Q: The target is a eukaryotic 2Fe-2S ferredoxin-type domain-containing protein, and the site mixes hydrophobic side chains with charged and polar groups. How can a binder cover the former without stripping water from the latter and leaving them unpaired?

Target sequence: MHGHLKKPKKGEELHVTFITKEGDQHTYEVAEGDSLLDIAQANNLDMEGACGGSCACSTCHVIVDPEFYDEIPEPSDDENDMLDLAFGLTETSRLGCQVYMDKKLDGLRVALPAMTRNLQVGDFNKN

Starting minibinder, 74 residues: GLSPKERRAARKRITFDMVLAKLKYYGMLKSLYEFVREHGGALSERQIEQFEEMIYEEYMRRNRELERMLAAVN

Backbone model:
Amino acid sequence: MHGHLKKPKKGEELHVTFITKEGDQHTYEVAEGDSLLDIAQANNLDMEGACGGSCACSTCHVIVDPEFYDEIPEPSDDENDMLDLAFGLTETSRLGCQVYMDKKLDGLRVALPAMTRNLQVGDFNKN
Amino acid sequence: GLSPKERRAARKRITFDMVLAKLKYYGMLKSLYEFVREHGGALSERQIEQFEEMIYEEYMRRNRELERMLAAVN
Repeated sequence: MHGHLKKPKKGEELHVTFITKEGDQHTYEVAEGDSLLDIAQANNLDMEGACGGSCACSTCHVIVDPEFYDEIPEPSDDENDMLDLAFGLTETSRLGCQVYMDKKLDGLRVALPAMTRNLQVGDFNKN
Repeated sequence: GLSPKERRAARKRITFDMVLAKLKYYGMLKSLYEFVREHGGALSERQIEQFEEMIYEEYMRRNRELERMLAAVN
């Protein structure tokens, strides 16, 4: 199932936006019940999901727009345990494999965690 | 004042906006370096540094604004 998306029925399309580490916004039409991990992988976004969505790792970490955060079902104890291991954890962080698109989440935005790349941290230095 | 609930909501919004500001900064740098790569020689080394500085200063302006807002609600 991971990386393989359901086809939304006409008139029942939901929309989710991923904000990449470069600040680009990518909006996708998706079906109710698609997980954020599956959506990201099907669209070749940079989301690892090392455990295949089994909630046994933190590599599908996303940062949820606070407008929608409370509309997502509360994380399980397993998800909270894995989130504690996530790099760059925020108050609205979730694991993308545990977030499923639903009608209440139409228009959801999530940011992929910013990671240091070959861009120099010295670009932020006062030197 | 804000209630405790309102304070928590404000912190979440500000923190998310700080994430967005950093992502925008990375995106502006990427755009600059793509331009430089595609148009080799169009900008001098000094001009590239000036654009880098302008992009960094705008990020710092926004980030300092958000940090001040966060301190006000903590």

A: Each trial probes that by mutating the best design so far and comparing the two. All structures and changes in binding come from computational prediction, with no laboratory measurement.

Q: What does K12L, in the binder's first helix, do?

A: It brings a large predicted gain and is carried forward. The model cannot place the starting binder reliably, but L12 now rests against target P66, E91 and T92. Leucine plausibly covers their nonpolar parts without the cost of burying a charge.

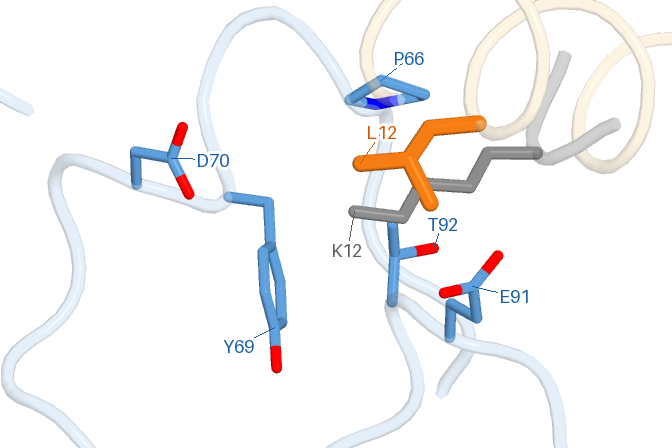
K12L is shown near target P66, E91 and T92, with the old side chain gray, the new one orange and target residues blue. In every panel, a dashed line is a polar contact in that particular model; the text goes by what most predictions agree on, which may be fewer bonds.

Q: What about L12R at the same position?

A: Predicted affinity is lower, so leucine stays. Arginine meets target P66, Y69 and T92 and forms salt bridges with D70 and E91, but binder R8 loses its own bridge to D70. The two arginines may compete for that carboxylate.

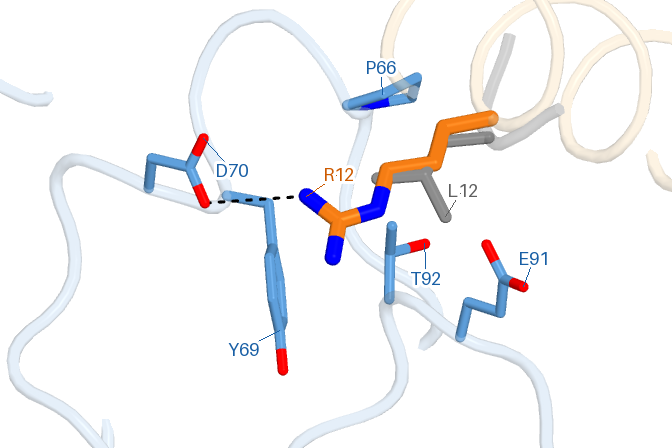
L12R is shown with target P66, Y69, D70, E91 and T92.

Q: How does L23Q, further along that helix, fare?

A: It is predicted to be beneficial and is kept. Leucine simply lies against target K21. Glutamine preserves that contact and hydrogen-bonds to the backbone of target I19, T20 and L112, so its amide probably satisfies polar groups that leucine cannot. Elsewhere, binder K30 gains a salt bridge to target E22, while binder Y26 leaves target A114.

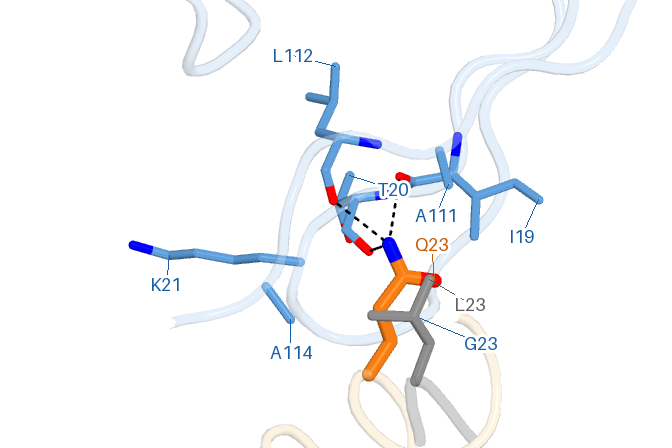
L23Q is shown with target I19, T20, K21 and L112.

Q: And Y25F, also in the first helix?

A: This mutation is predicted to be neutral and is not retained. Tyrosine has no consistent partner. Phenylalanine reaches target L119, and binder K22 gains a hydrogen bond to the backbone of target R117, without evident benefit.

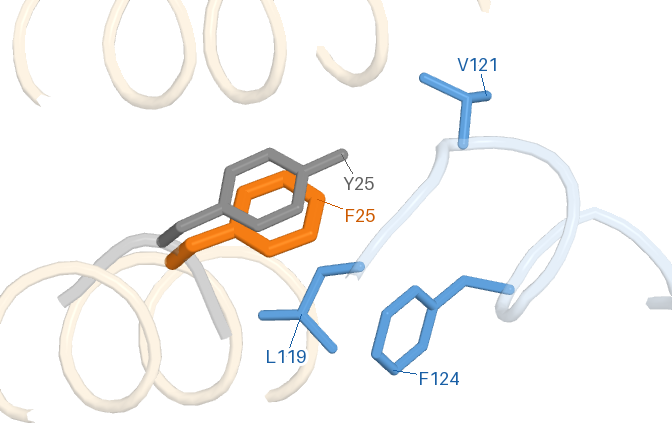
Y25F is shown with target L119, V121 and F124.

Q: What happens with R13A, earlier in the helix?

A: The design is less likely to bind, by the model, so R13 stays. Arginine forms a salt bridge with target D65 and leans on P66, whereas alanine only grazes P66. Those interactions seem to outweigh any repulsion from nearby target R109.

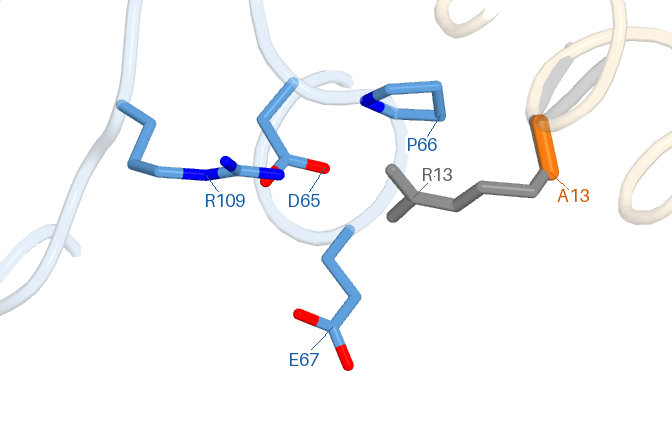
R13A is shown with target D65, P66 and R109.

Q: Suppose the first helix takes L20F and Y26F together?

A: The predicted loss is large, and both are discarded. Binder position 20 contacts target I19 either way, while the ring at 26 moves from target K21 and E22 to A114 and L119. Crowding at 20 or the missing hydroxyl at 26 could be responsible, but the trial cannot separate them.

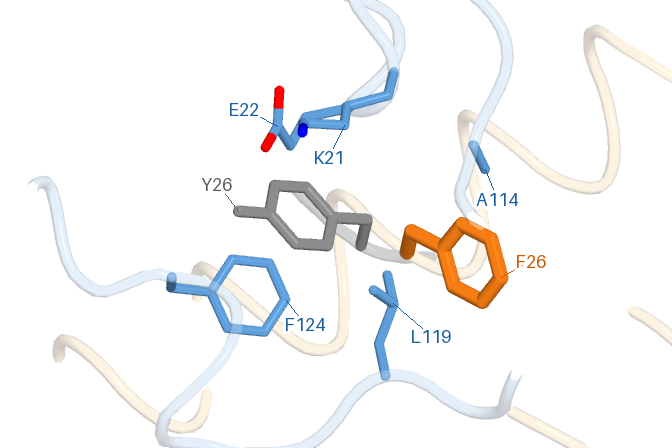
Y26F is shown with target K21, E22, A114 and L119.

Q: Back at position 12, what does L12Q do?

A: Predicted affinity is about the same, and leucine remains. Glutamine touches the same target residues, P66, E91 and T92. Binder T15 gains contact with target T90, and binder K30 loses its bridge to target E22. Position 12 apparently accepts a polar side chain if it is uncharged.

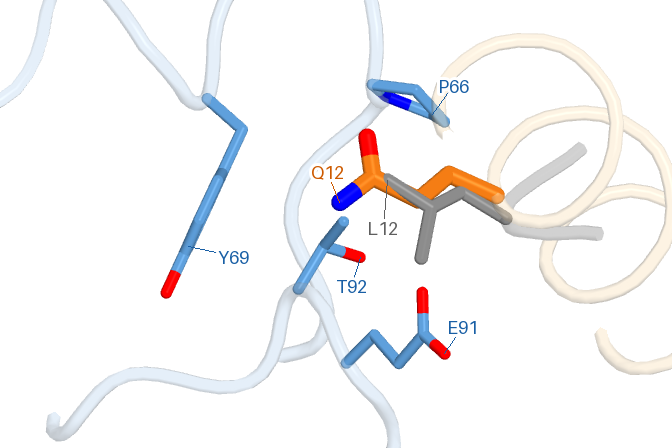
L12Q is shown with target P66, E91 and T92.

Q: What about the first-helix neighbours Y26D and G27H?

A: Predicted affinity is far lower, so neither is kept. Beforehand, Y26 lies against target K21 and E22, and G27 just brushes E22. Afterwards the binder has no reliable placement. Aspartate might repel E22, or histidine might not fit where glycine does, but there are no dependable contacts to settle it.

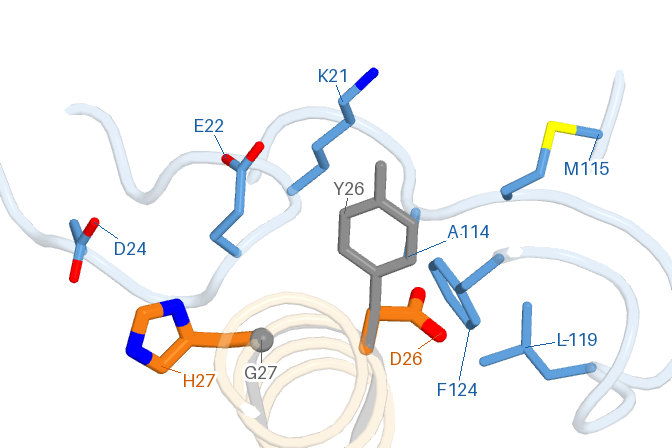
Y26D and G27H are laid onto the earlier design's pose, near target K21, E22 and D24.

Q: And F16W with Y26N, in the same helix?

A: The pair gives a predicted gain and becomes the best design so far. F16 contacts target I63, V64, D65, P66 and A111, and the larger tryptophan extends that to I19, R109 and V110. N26 replaces tyrosine's packing against target K21 with a hydrogen bond to its backbone, stays against E22 and reaches L119. Binder L20 loses target I19, and binder K30 loses its salt bridge. Broader burial and the new hydrogen bond may both help, but neither mutation is tested alone.

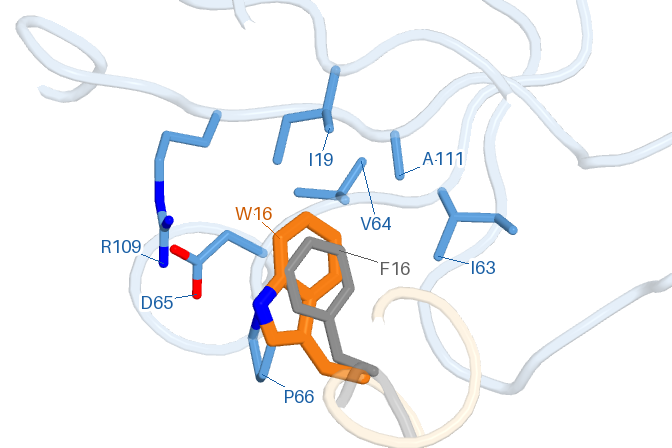
F16W is shown with target I19, I63, P66, R109 and A111.

Q: What does K30M, late in the first helix, do?

A: It is predicted to be deleterious, and lysine stays. Both side chains touch target E22. Methionine adds target F124, and binder L20 regains target I19. A positive charge near E22 may be worth more than this packing, even without a steady salt bridge.

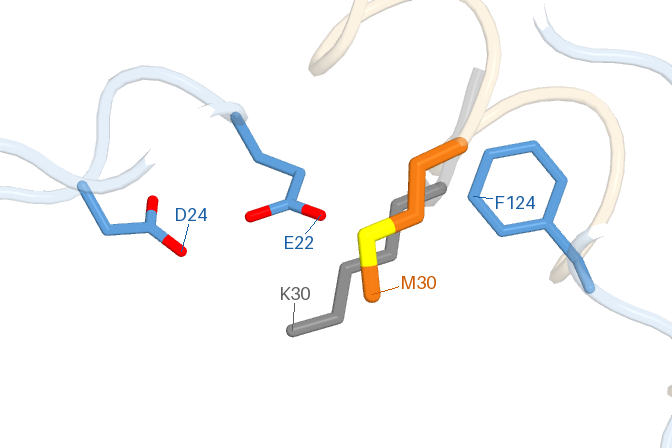
K30M is shown with target E22, D24 and F124.

Q: How about S31D in the first helix with E53R in the second?

A: Predicted binding hardly changes, and neither is adopted. Neither position engages the target consistently before or after, which probably explains why the charges are tolerated.

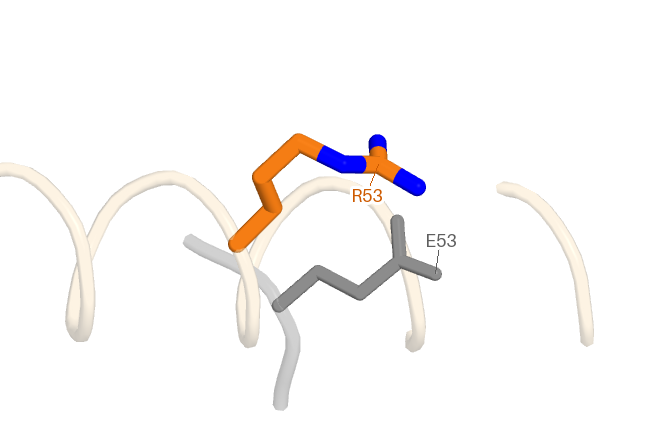
E53R is shown with no target residue close enough to draw.

Q: And L29T with E52R, again one in each helix?

A: The pair is predicted to be neutral and is set aside. L29 only skims target F124, while threonine sits against L119 and F124. Binder position 52 has no steady partner as glutamate or arginine.

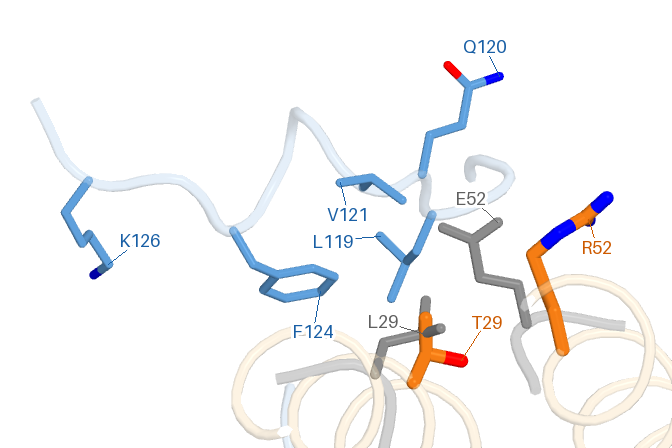
L29T and E52R are shown with target L119, V121 and F124.

Q: What does L29T do alone?

A: Again there is no clear predicted gain or loss, so L29 remains. A glancing contact with target F124 gives way to one with L119, suggesting that this position contributes little.

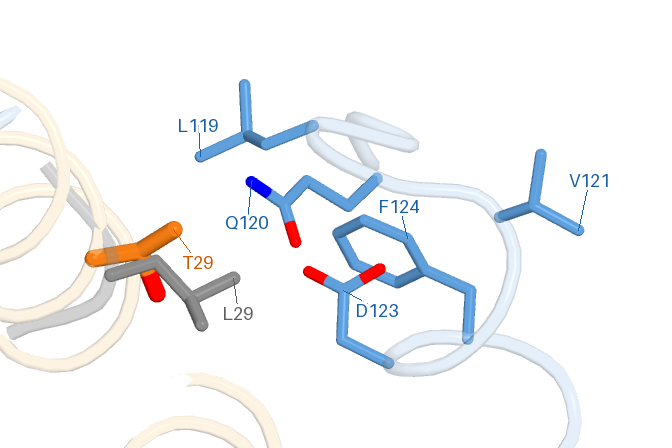
L29T is shown with target L119 and F124.

Q: What about R8M with L12K, early in the first helix?

A: The result is a predicted loss, and both are dropped. Methionine gives up R8's salt bridge to target D70 and finds no replacement. K12 bridges to D70 instead and keeps target P66 and T92, but loses leucine's contact with E91. This fits the earlier signs against positive charge at 12, though removing R8 may also matter.

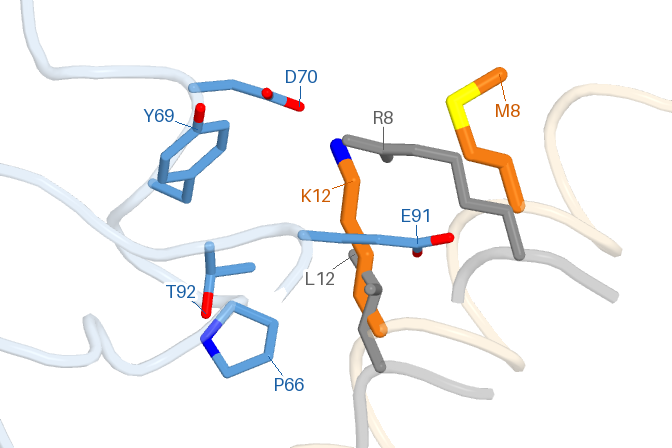
R8M and L12K are shown with target P66, D70, E91 and T92.

Q: How does E52M fare in the second helix?

A: Predicted affinity is essentially unchanged, so glutamate stays. Unlike E52, methionine settles against target L119, Q120, V121 and F124. Binder Y25 also meets target T116 and hydrogen-bonds to the R117 backbone, and binder N26 bonds to the backbone of target M115. The contacts do not explain the lack of improvement.

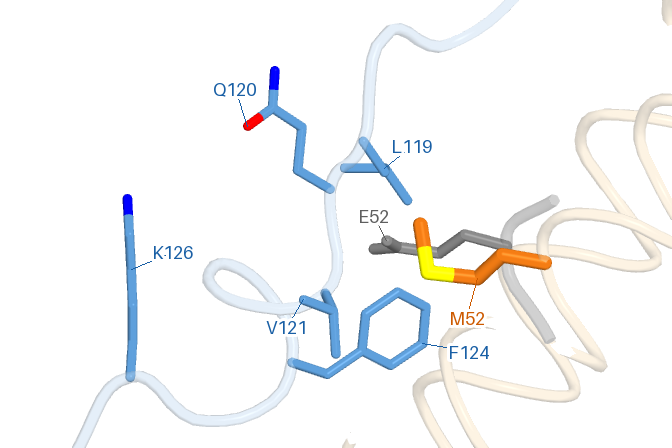
E52M is shown with target L119, Q120, V121 and F124.

Q: And Y33S in the first helix with E52D in the second?

A: By the model, the design is about as likely to bind, and neither is kept. Serine loses tyrosine's contact with target F124, while the previously unengaged position 52 gains a salt bridge to target R117. These effects might cancel, but the binder also shifts on the target, which blurs the comparison.

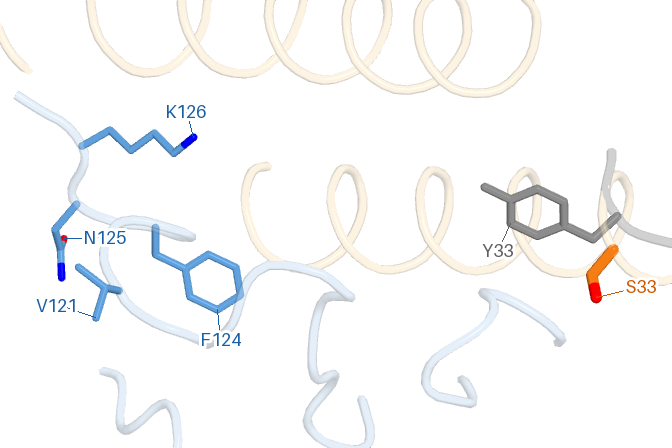
Y33S is shown with target V121, F124 and N125.

Q: Which design is best overall?

A: The one carrying K12L, F16W, L23Q and Y26N. Its predicted affinity is far higher than at the start, and its interface is modelled with confidence.

Final sequence: GLSPKERRAARLRITWDMVLAKQKYNGMLKSLYEFVREHGGALSERQIEQFEEMIYEEYMRRNRELERMLAAVN

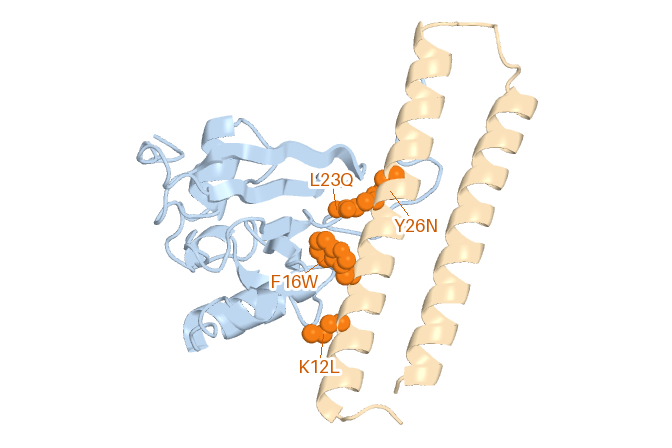
The final complex is shown with the target pale blue, the binder pale orange and side chains that differ from the start as orange spheres.

Q: What does this target want from a binder?

A: The predictions favor an interface carried by the first helix. Binder position 12 suits uncharged leucine or glutamine against target P66, E91 and T92. Position 23 suits glutamine, whose amide bonds to the target backbone at I19, T20 and L112. Tryptophan at 16, spread over the patch around target I63 and A111, is favored together with asparagine at 26, bonded to the backbone of target K21. Basic binder residues appear worth keeping near the target's acids: R13 by D65, K30 by E22 and, less certainly, R8 by D70.

The predictions disfavor positive charge at binder position 12, L20F combined with Y26F, and Y26D combined with G27H. Extra contact with the target loop around L119 and F124 brings no predicted gain by itself.